Target, a STAS domain-containing protein from unclassified Candidatus Riflebacteria: MSGNINYKFTDKVFIAEIAGYAELTLMEGLVEKFFEKLDEDFTDFVFNFARMTLINSSALGKLLEIISEGMGRDGVKILFCSIPATSKLGMASLGILDYVEEFASVEEALLRLKSA

Starting antibody Fv: VH: QVQLLESGGKLVKPGGSLRLSCAASGFTINDYLMIWIRQAPGKGLEWISYILKNSNSSIYADSLMGRFTISRDNAKNSLYLQMNSLRTEDTAVYYCARPGPPKLMPGIRHNAMDHWGQGTLVTVSS VL: DIVMTQSPLSLPVTPGEPASISCRSSQSLVFYEGYSNLEWYLQKPGQSPQLLIYLVSFRFSGVPDRFSGSGSGTDFTLKISRVEAEDAGVYYCMQMLFAPVTFGGGTKVEIK

The two are predicted to dock like this:
């Protein structure tokens, strides 16, 4: 079972679509891309989980790294879209959901960024 | 002085309904993930449900799906558990609990239930 | 569901002697470099559960240093270096990374 991340970088908005099995190796790649774009002064980050089927504990920890680093940067907004119900407890338990805005779809998240 | 106080437990006939309350003091209940846990007489601890801060999302144990509803009332600083279609196996002491707020790096994250109420007994019997 | 398996189920202990309680999870609970999401609770007779240890090895405020936790991944241990009468009760391990939240079956510590 494998996972994949599709990226889009439009108008300084970072969009990552996580698909399939989110595990350590896949999420290490996400962390690297996130830090790269933070260093390029991106401030709007959208993580779309609509196609994610499974996430393990190590991958949850990588999301925590992203949140921890983003929290330390002025003006950074982190938006999560379409989180599967089975993944919400782990995200809440690690405090991830306290630091993101959550949306039902990527379209709603993008609309929120335009109204800011 | 954080406190949680459950109430509403009583004797109910099978098929009946009951709403439990958990009154919070010393903190704002809407700012925390809140949890219901029960313990049948002589048995271990069993998770029932949680509700995320700001009432973002609620999740239930599979065996209770559809019969129980967790909610909160911010004006009364209270958590509720609505229990419908009660069965004799629902007989238990019901606890509400608050996980401590998570601390992000560089500190230690803890998502542990550091405050528990004293419990309220629900007895489901003919 | 993550199954949390404790052993032993009952642990009679002579005061002043050490005690050791095992907990195993059916999946890894590692979420970050050296950290696993595993807590220990004590329920003394007639009381609500109380937190002892969080994140495997960190003692909660007010917990005596005779309590220590260790382990990683799927295997965890709670140790009491010298058991005292007030340590009697049922000890539970718990994970809260994956729904449903699950507890171990409990270990009843009794003072002989």
């Amino acid at each position: 079972m494998s996972g994949n991340i599709n990226y889009k970088f439009t108008d300084k908005v970072f969009i990552a679509e996580i698909a399939g099995y989110a595990e350590l190796t896949l999420m290490e790649g996400l962390v690297e891309k996130f830090f790269e774009k933070l260093d390029e002064d991106f401030t709007d980050f959208v993580f779309n989980f609509a196609r994610m089927t499974l996430i393990n504990s190590s991958a949850l920890g990588k999301l925590l790294e992203i949140i921890s680093e983003g929290m330390g940067r002025d003006g950074v907004k982190i938006l999560f879209c379409s989180i599967p119900a089975t993944s919400k407890l782990g995200m809440a338990s690690l405090g991830i959901l306290d630091y993101v805005e959550e949306f039902a779809s990527v379209e709603e998240a993008l609309l929120r960024l335009k109204s800011a | 002085q954080v406190q949680l106080l459950e109430s509403g437990g009583k004797l109910v006939k099978p098929g009946g309904s009951l709403r439990l309350s958990c009154a919070a003091s010393g903190f704002t209940i809407n700012d925390y993930l809140m949890i219901w846990i029960r313990q049948a007489p002589g048995k271990g601890l069993e998770w029932i449900s949680y509700i995320l801060k700001n009432s973002n999302s609620s999740i239930y144990a599979d065996s209770l799906m559809g019969r129980f509803t967790i909610s909160r009332d911010n004006a009364k600083n209270s958590l509720y558990l609505q229990m419908n279609s009660l069965r004799t196996e629902d007989t238990a002491v019901y606890y509400c609990a608050r996980p401590g707020p998570p601390k992000l790096m560089p500190g230690i994250r803890h998502n542990a239930m550091d405050h528990w109420g004293q419990g309220t007994l629900v007895t489901v019997s003919s | 569901d993550i199954v949390m398996t404790q052993s032993p189920l009952s642990l009679p202990v002579t005061p002043g002697e050490p005690a050791s309680i095992s907990c195993r999870s059916s999946q890894s609970l590692v979420f970050y470099e050296g950290y696993s999401n595993l807590e220990w609770y004590l329920q003394k007779p007639g009381q609500s559960p109380q937190l002892l240890i969080y994140l495997v090895s960190f003692r909660f405020s007010g917990v005596p240093d005779r309590f220590s936790g260790s382990g990683s991944g799927t295997d965890f241990t709670l140790k009491i270096s010298r058991v005292e009468a007030e340590d009697a009760g049922v000890y539970y391990c718990m994970q809260m990374l994956f729904a449903p939240v699950t507890f171990g079956g409990g270990t009843k510590v009794e003072i002989k």

The site is mostly helical, comprising target residues between Ile55 and Met71 and between Ala85 and Tyr99. At the start, light-chain CDR-L1 hydrogen-bonds to target Ser57, CDR-L3 lies against target Leu89 to Leu94, heavy-chain CDR-H3 reaches target Ser93 and Tyr99, and heavy-chain Lys53 forms a salt bridge with target Asp98. Residues are numbered sequentially along each chain. All structures and binding effects described here are computed, not measured.

## Trial 1: Light-chain 30 and 37

Light-chain V30E and N37K together are predicted to improve binding greatly, and become the running best. Glu30 keeps the backbone hydrogen bonds that valine made to target Ser57 and Ser58. Asn37 only grazed target Leu94, whereas the longer lysine packs against Ser93 and Leu94. Heavy-chain Arg109 and Asn111 also gain hydrogen bonds, to target Tyr99 and Ala92 respectively. Neither substitution can be credited alone.

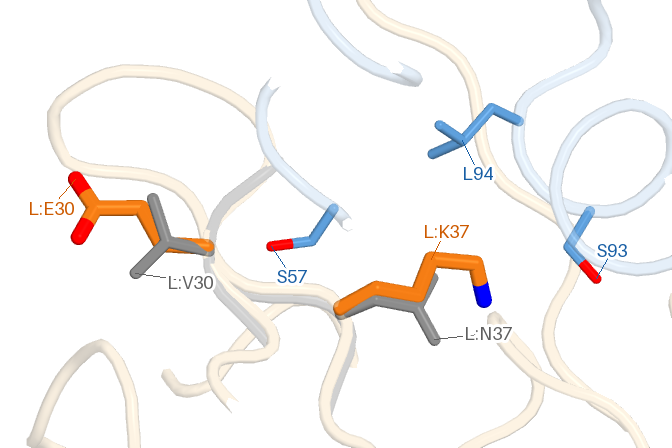
Light-chain V30E and N37K near target Ser57, Ser93 and Leu94, with old side chains gray, new ones orange and target residues blue. Dashes in these pictures mark polar contacts in a single prediction; only those that persist from model to model count as bonds in the text.

## Trial 2: Heavy-chain 52, light-chain 97

With heavy-chain L52K and light-chain L97V, the design is expected to be a much weaker binder and is dropped. Leu52 packed against target Lys88, while Leu97 packed against target Leu94 and shared a backbone hydrogen bond with Gly90. The variant cannot be placed reliably on the target, so charge repulsion from Lys88 and lost packing by the shorter valine are only possibilities.

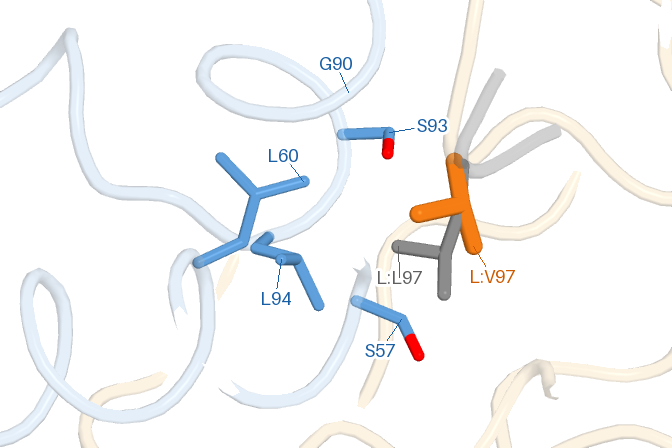
Light-chain L97V with target Ser57, Leu60, Gly90 and Leu94.

## Trial 3: Heavy-chain 107, light-chain 37

Heavy-chain G107D with light-chain K37D is predicted to be neutral, leaving the running best in place. Position 107 loses its backbone hydrogen bond to target Ser68, and the short Asp37 scarcely reaches target Ser93 and Leu94. Light-chain Leu97 gains packing on target Ser57. A positive charge at 37 therefore seems dispensable.

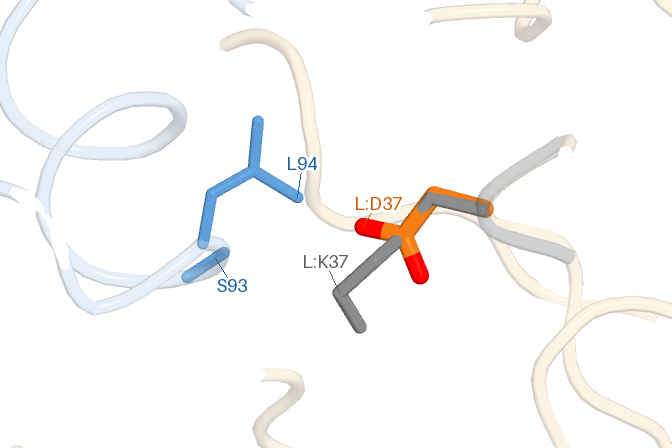
Light-chain K37D beside target Ser93 and Leu94.

## Trial 4: Heavy-chain 109, light-chain 35

Heavy-chain R109E and light-chain Y35L are computed to be favorable, and both are carried forward. Glu109 retains a hydrogen bond to target Tyr99 but loses arginine's packing there and brings a negative charge near target Asp98. Position 35 makes no lasting contact before or after. Heavy-chain Ser57 gains a hydrogen bond to target Lys88, but the substituted residues' own contacts do not explain the improvement.

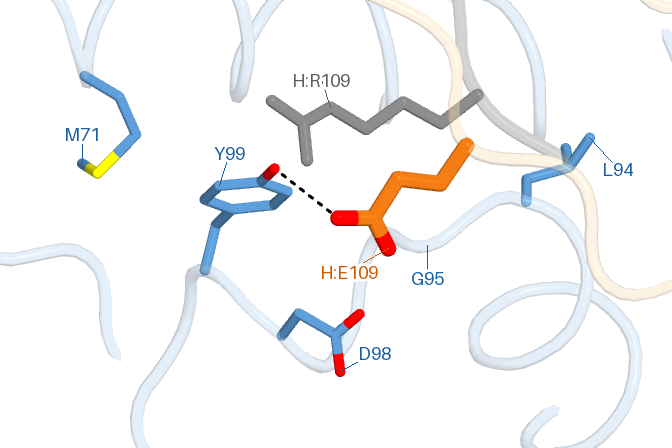
Heavy-chain R109E near target Gly95, Asp98 and Tyr99.

## Trial 5: Heavy-chain 109, light-chain 30

Combining heavy-chain E109Y with light-chain E30D leaves predicted binding about the same, and neither is kept. Tyr109 removes the like-charge pairing with target Asp98 and bonds to Tyr99 through its backbone, while heavy-chain Ile108 gains packing on target Leu64 and Ser68. Asp30 preserves the backbone bond to target Ser57. Both positions appear tolerant, as suits contacts made by the main chain.

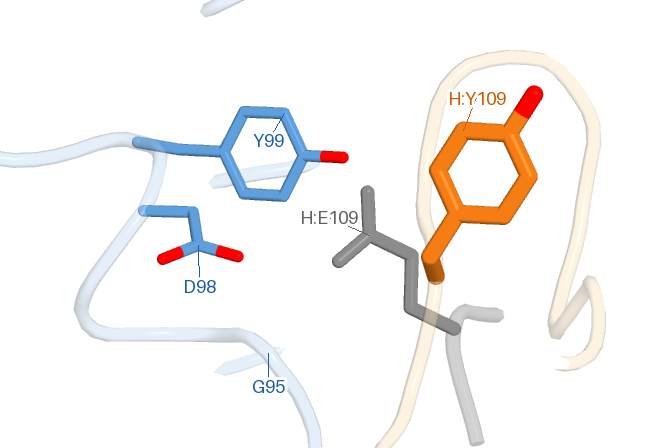
Heavy-chain E109Y near target Gly95, Asp98 and Tyr99.

## Trial 6: Heavy-chain 111, light-chain 37

Heavy-chain N111L plus light-chain K37T is predicted to impair binding and is set aside. Leu111 packs on target Ala92 and Ser93 and forms a backbone bond with Ser93, but cannot reproduce asparagine's side-chain hydrogen bond to the Ala92 backbone. Thr37 gives up most of lysine's packing. Since aspartate was tolerated at 37, the lost polar group at 111 is the likelier cause.

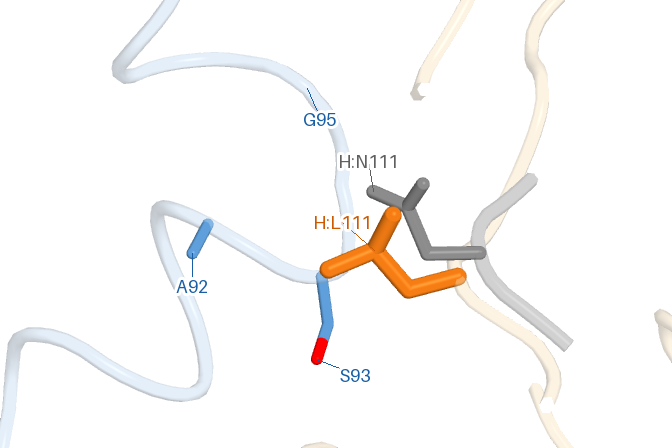
Heavy-chain N111L beside target Ala92, Ser93 and Gly95.

## Trial 7: Light-chain 96 and 97

Light-chain M96L and L97W are computed to be unfavorable, so the running best stands. Leu96 keeps its backbone bond to target Ser93 but loses methionine's packing there. Trp97 retains leucine's contacts and extends to target Ser57 and Leu60, while light-chain Lys37 and Phe98 lose packing. The large ring may be displacing its neighbors.

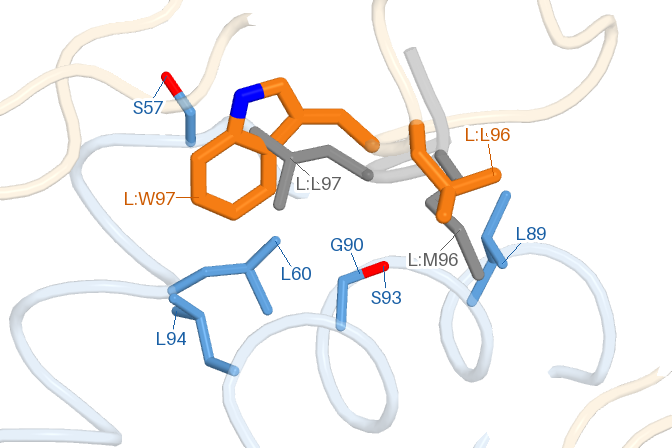
Light-chain M96L and L97W among target Ser57, Leu60, Leu89, Ser93 and Leu94.

## Trial 8: Heavy-chain 53, light-chain 98

The variant carrying heavy-chain K53H and light-chain F98M is expected to be a weaker binder and is discarded. The salt bridge to target Asp98 becomes a hydrogen bond from a mostly uncharged histidine. Met98 packs on target Asn56 but, unlike the broad phenylalanine ring, misses Ser57. Either loss could account for the result.

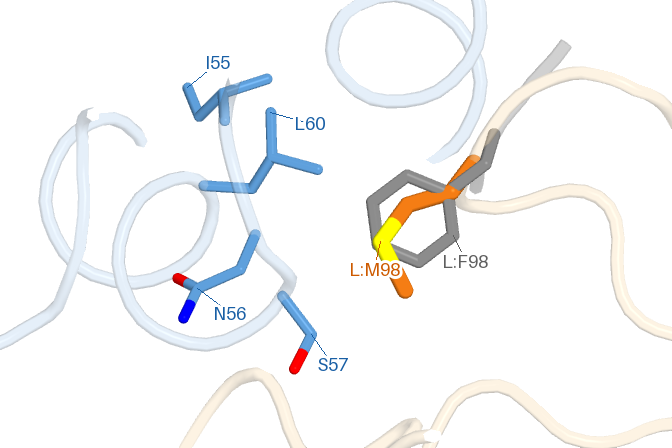
Light-chain F98M beside target Asn56, Ser57 and Leu60.

## Trial 9: Light-chain 28 and 97

Light-chain S28R with L97F is predicted to be deleterious and is not retained. Arg28 loses serine's backbone hydrogen bond to target Ser57. Phe97 adds packing on target Ser57, Leu60 and Gly90, but light-chain Met96 and Ala99 lose contact area with target Ser93 and Leu89 respectively. Again, a ring at 97 may gain contacts at its neighbors' expense.

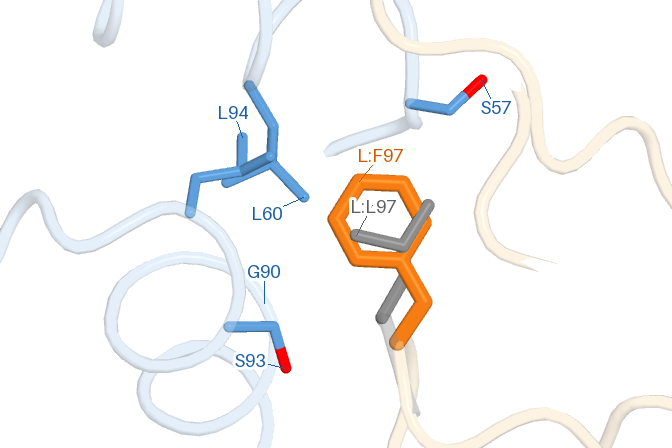
Light-chain L97F among target Ser57, Leu60, Gly90 and Leu94.

## Trial 10: Heavy-chain 111, light-chain 97

Heavy-chain N111I and light-chain L97Y are predicted to impair binding severely, and the running best is unchanged. Like leucine, Ile111 packs on target Ala92 and Ser93 without asparagine's bond to Ala92. Tyr97 extends to target Ser57 and Leu60, while light-chain Lys37 and Met96 lose packing. The two suspected costs, lost polarity and excess bulk, may be adding up.

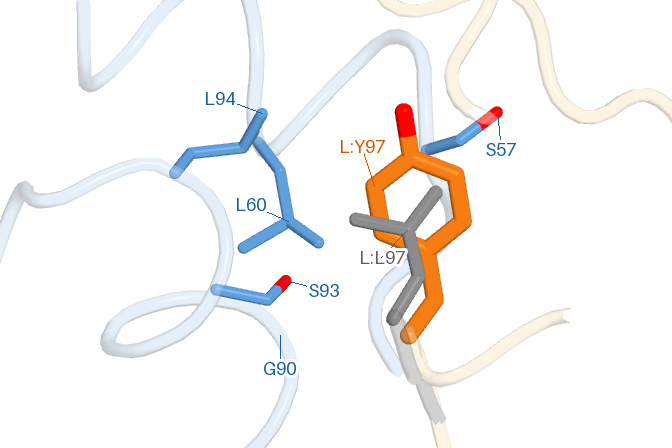
Light-chain L97Y among target Ser57, Leu60, Gly90 and Leu94.

## Trial 11: Heavy-chain 110 and 111

With heavy-chain H110I and N111Y, the design is expected to be a stronger binder and becomes the running best. His110 had no persistent contact, whereas isoleucine packs against the hydrophobic target Leu94. Tyr111 gives up the Ala92 bond but forms a backbone bond with target Ser93, packs along Ser93, Gly95 and Asp98, and hydrogen-bonds to Asp98. Tyrosine offers a reach and a polar tip that leucine and isoleucine lack, though the gain belongs to the pair.

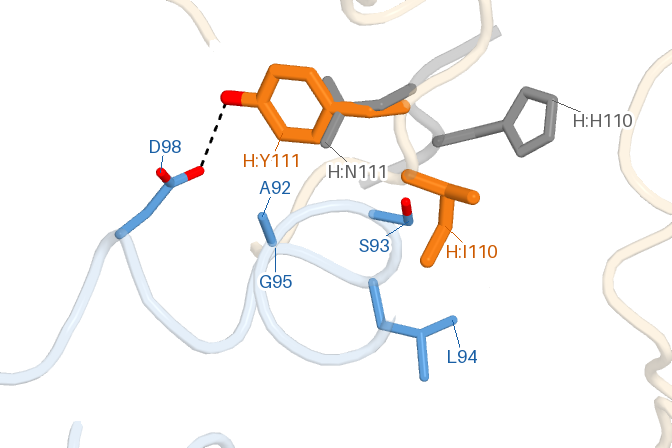
Heavy-chain H110I and N111Y beside target Ser93, Leu94, Gly95 and Asp98.

## Trial 12: Heavy-chain 52 and 109

Heavy-chain L52Y and E109L are predicted to be neutral and are not adopted. Tyr52 keeps leucine's packing on target Lys88 and adds Ala92. Leu109 loses the backbone bond that Glu109 now makes with target Gly95, and only brushes the surface. The gain and loss may cancel, or both may be small.

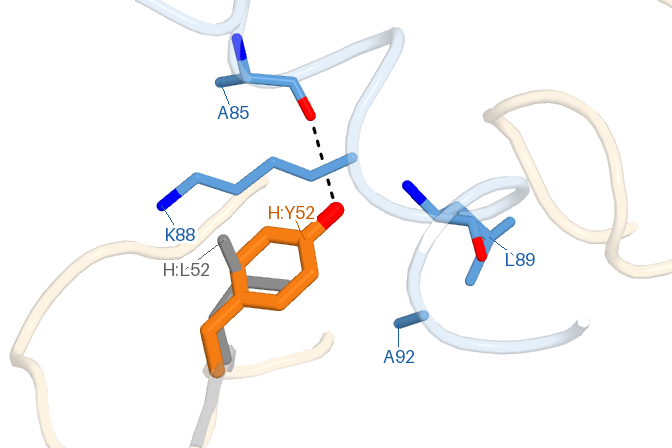
Heavy-chain L52Y near target Lys88 and Ala92.

## Trial 13: Heavy-chain 52, light-chain 101

Pairing heavy-chain L52Y with light-chain V101I produces no clear change in predicted binding, so the running best stays. Tyr52 now hydrogen-bonds to the backbone of target Ala85 and Leu89, but heavy-chain Tyr50 loses its own Ala85 bond, suggesting an exchange. Light-chain Ile101 packs on target Leu89 as valine did.

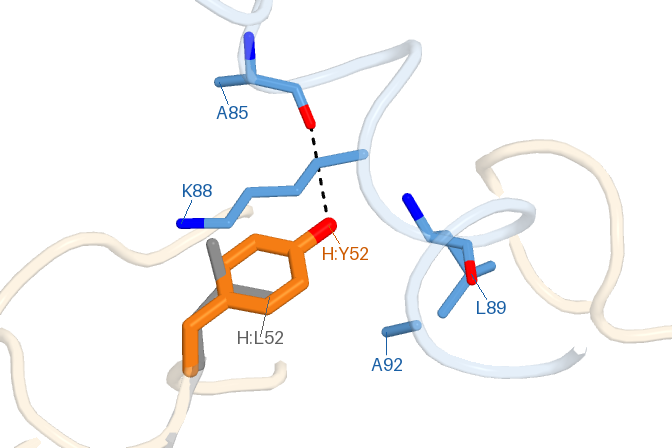
Heavy-chain L52Y near target Ala85, Lys88 and Leu89.

## Trial 14: Heavy-chain 52 and 106

Heavy-chain L52Y with P106G is computed to make little difference and is left behind. Here Tyr52 packs on target Lys88 and Leu97 and hydrogen-bonds to Glu102. Neither proline nor glycine at 106 holds a contact. Tyrosine's shifting partners suggest that position 52 has room for a ring but no single favored placement.

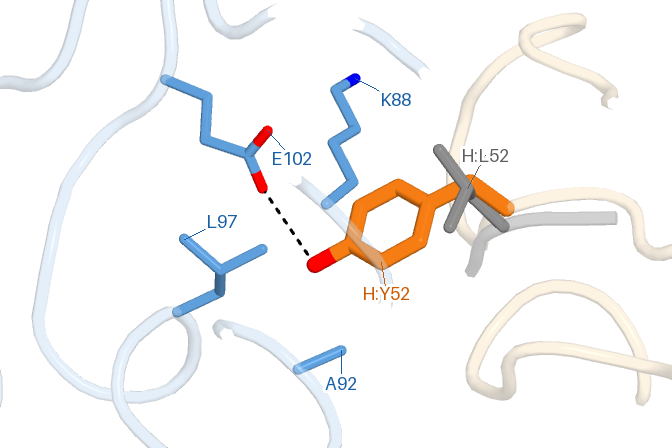
Heavy-chain L52Y near target Lys88, Leu97 and Glu102.

## Trial 15: Light-chain 30 and 97

Light-chain E30S and L97F are computed to be strongly unfavorable and are rejected. Ser30 preserves the backbone bond to target Ser57. Phe97 again reaches target Ser57 and Leu60, while light-chain Met96 loses its backbone bond to target Ser93. Crowding at 97 fits the earlier aromatic variants, although losing the negative charge at 30 may contribute.

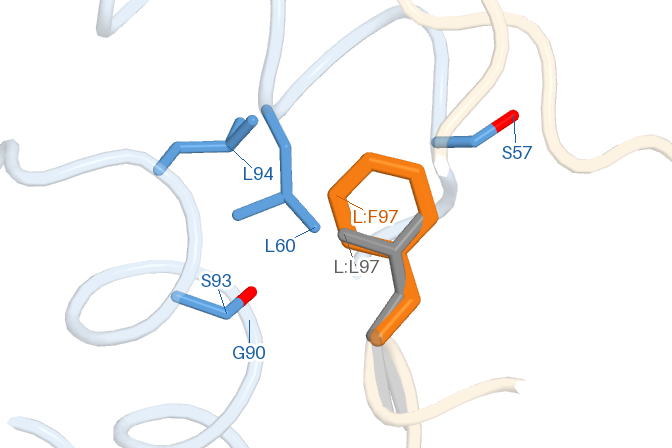
Light-chain L97F among target Ser57, Leu60, Ser93 and Leu94.

## What the target favors

The overall best is the design from trial 11, carrying light-chain V30E, Y35L and N37K and heavy-chain R109E, H110I and N111Y. It has a confidently modelled interface and is expected to be a much stronger binder than the start.

Final design: VH: QVQLLESGGKLVKPGGSLRLSCAASGFTINDYLMIWIRQAPGKGLEWISYILKNSNSSIYADSLMGRFTISRDNAKNSLYLQMNSLRTEDTAVYYCARPGPPKLMPGIEIYAMDHWGQGTLVTVSS VL: DIVMTQSPLSLPVTPGEPASISCRSSQSLEFYEGLSKLEWYLQKPGQSPQLLIYLVSFRFSGVPDRFSGSGSGTDFTLKISRVEAEDAGVYYCMQMLFAPVTFGGGTKVEIK

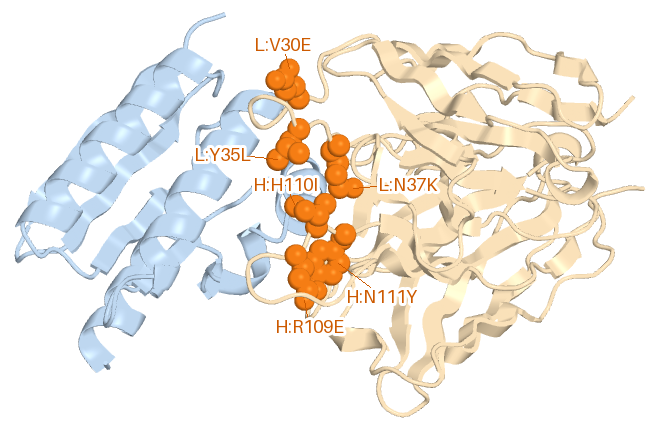
The final complex, with the target pale blue, the binder pale orange and side chains that differ from the start as orange spheres.

The predictions favor hydrophobic cover of target Leu94 by light-chain Phe31 and Leu97 and heavy-chain Ile110, and of target Leu89 by heavy-chain Tyr50 and light-chain Met96 and Val101. Heavy-chain Ile108 spans target Leu64, Ile67, Met71 and Tyr99, and light-chain Phe98 rests on target Asn56 and Ser57. Polar anchors complete the interface: heavy-chain Lys53 and Tyr111 engage target Asp98, and the backbone of light-chain 28 and 30 holds target Ser57. An acidic residue suits light-chain 30, while heavy-chain 109 accepts varied side chains and heavy-chain 52 takes leucine or tyrosine.

Because substitutions came in pairs, the cautions are inferences. The predictions favor keeping leucine at light-chain 97, where every smaller or aromatic replacement accompanied a loss. They also argue against aliphatic residues at heavy-chain 111, lysine facing target Lys88, and giving up the salt bridge to target Asp98.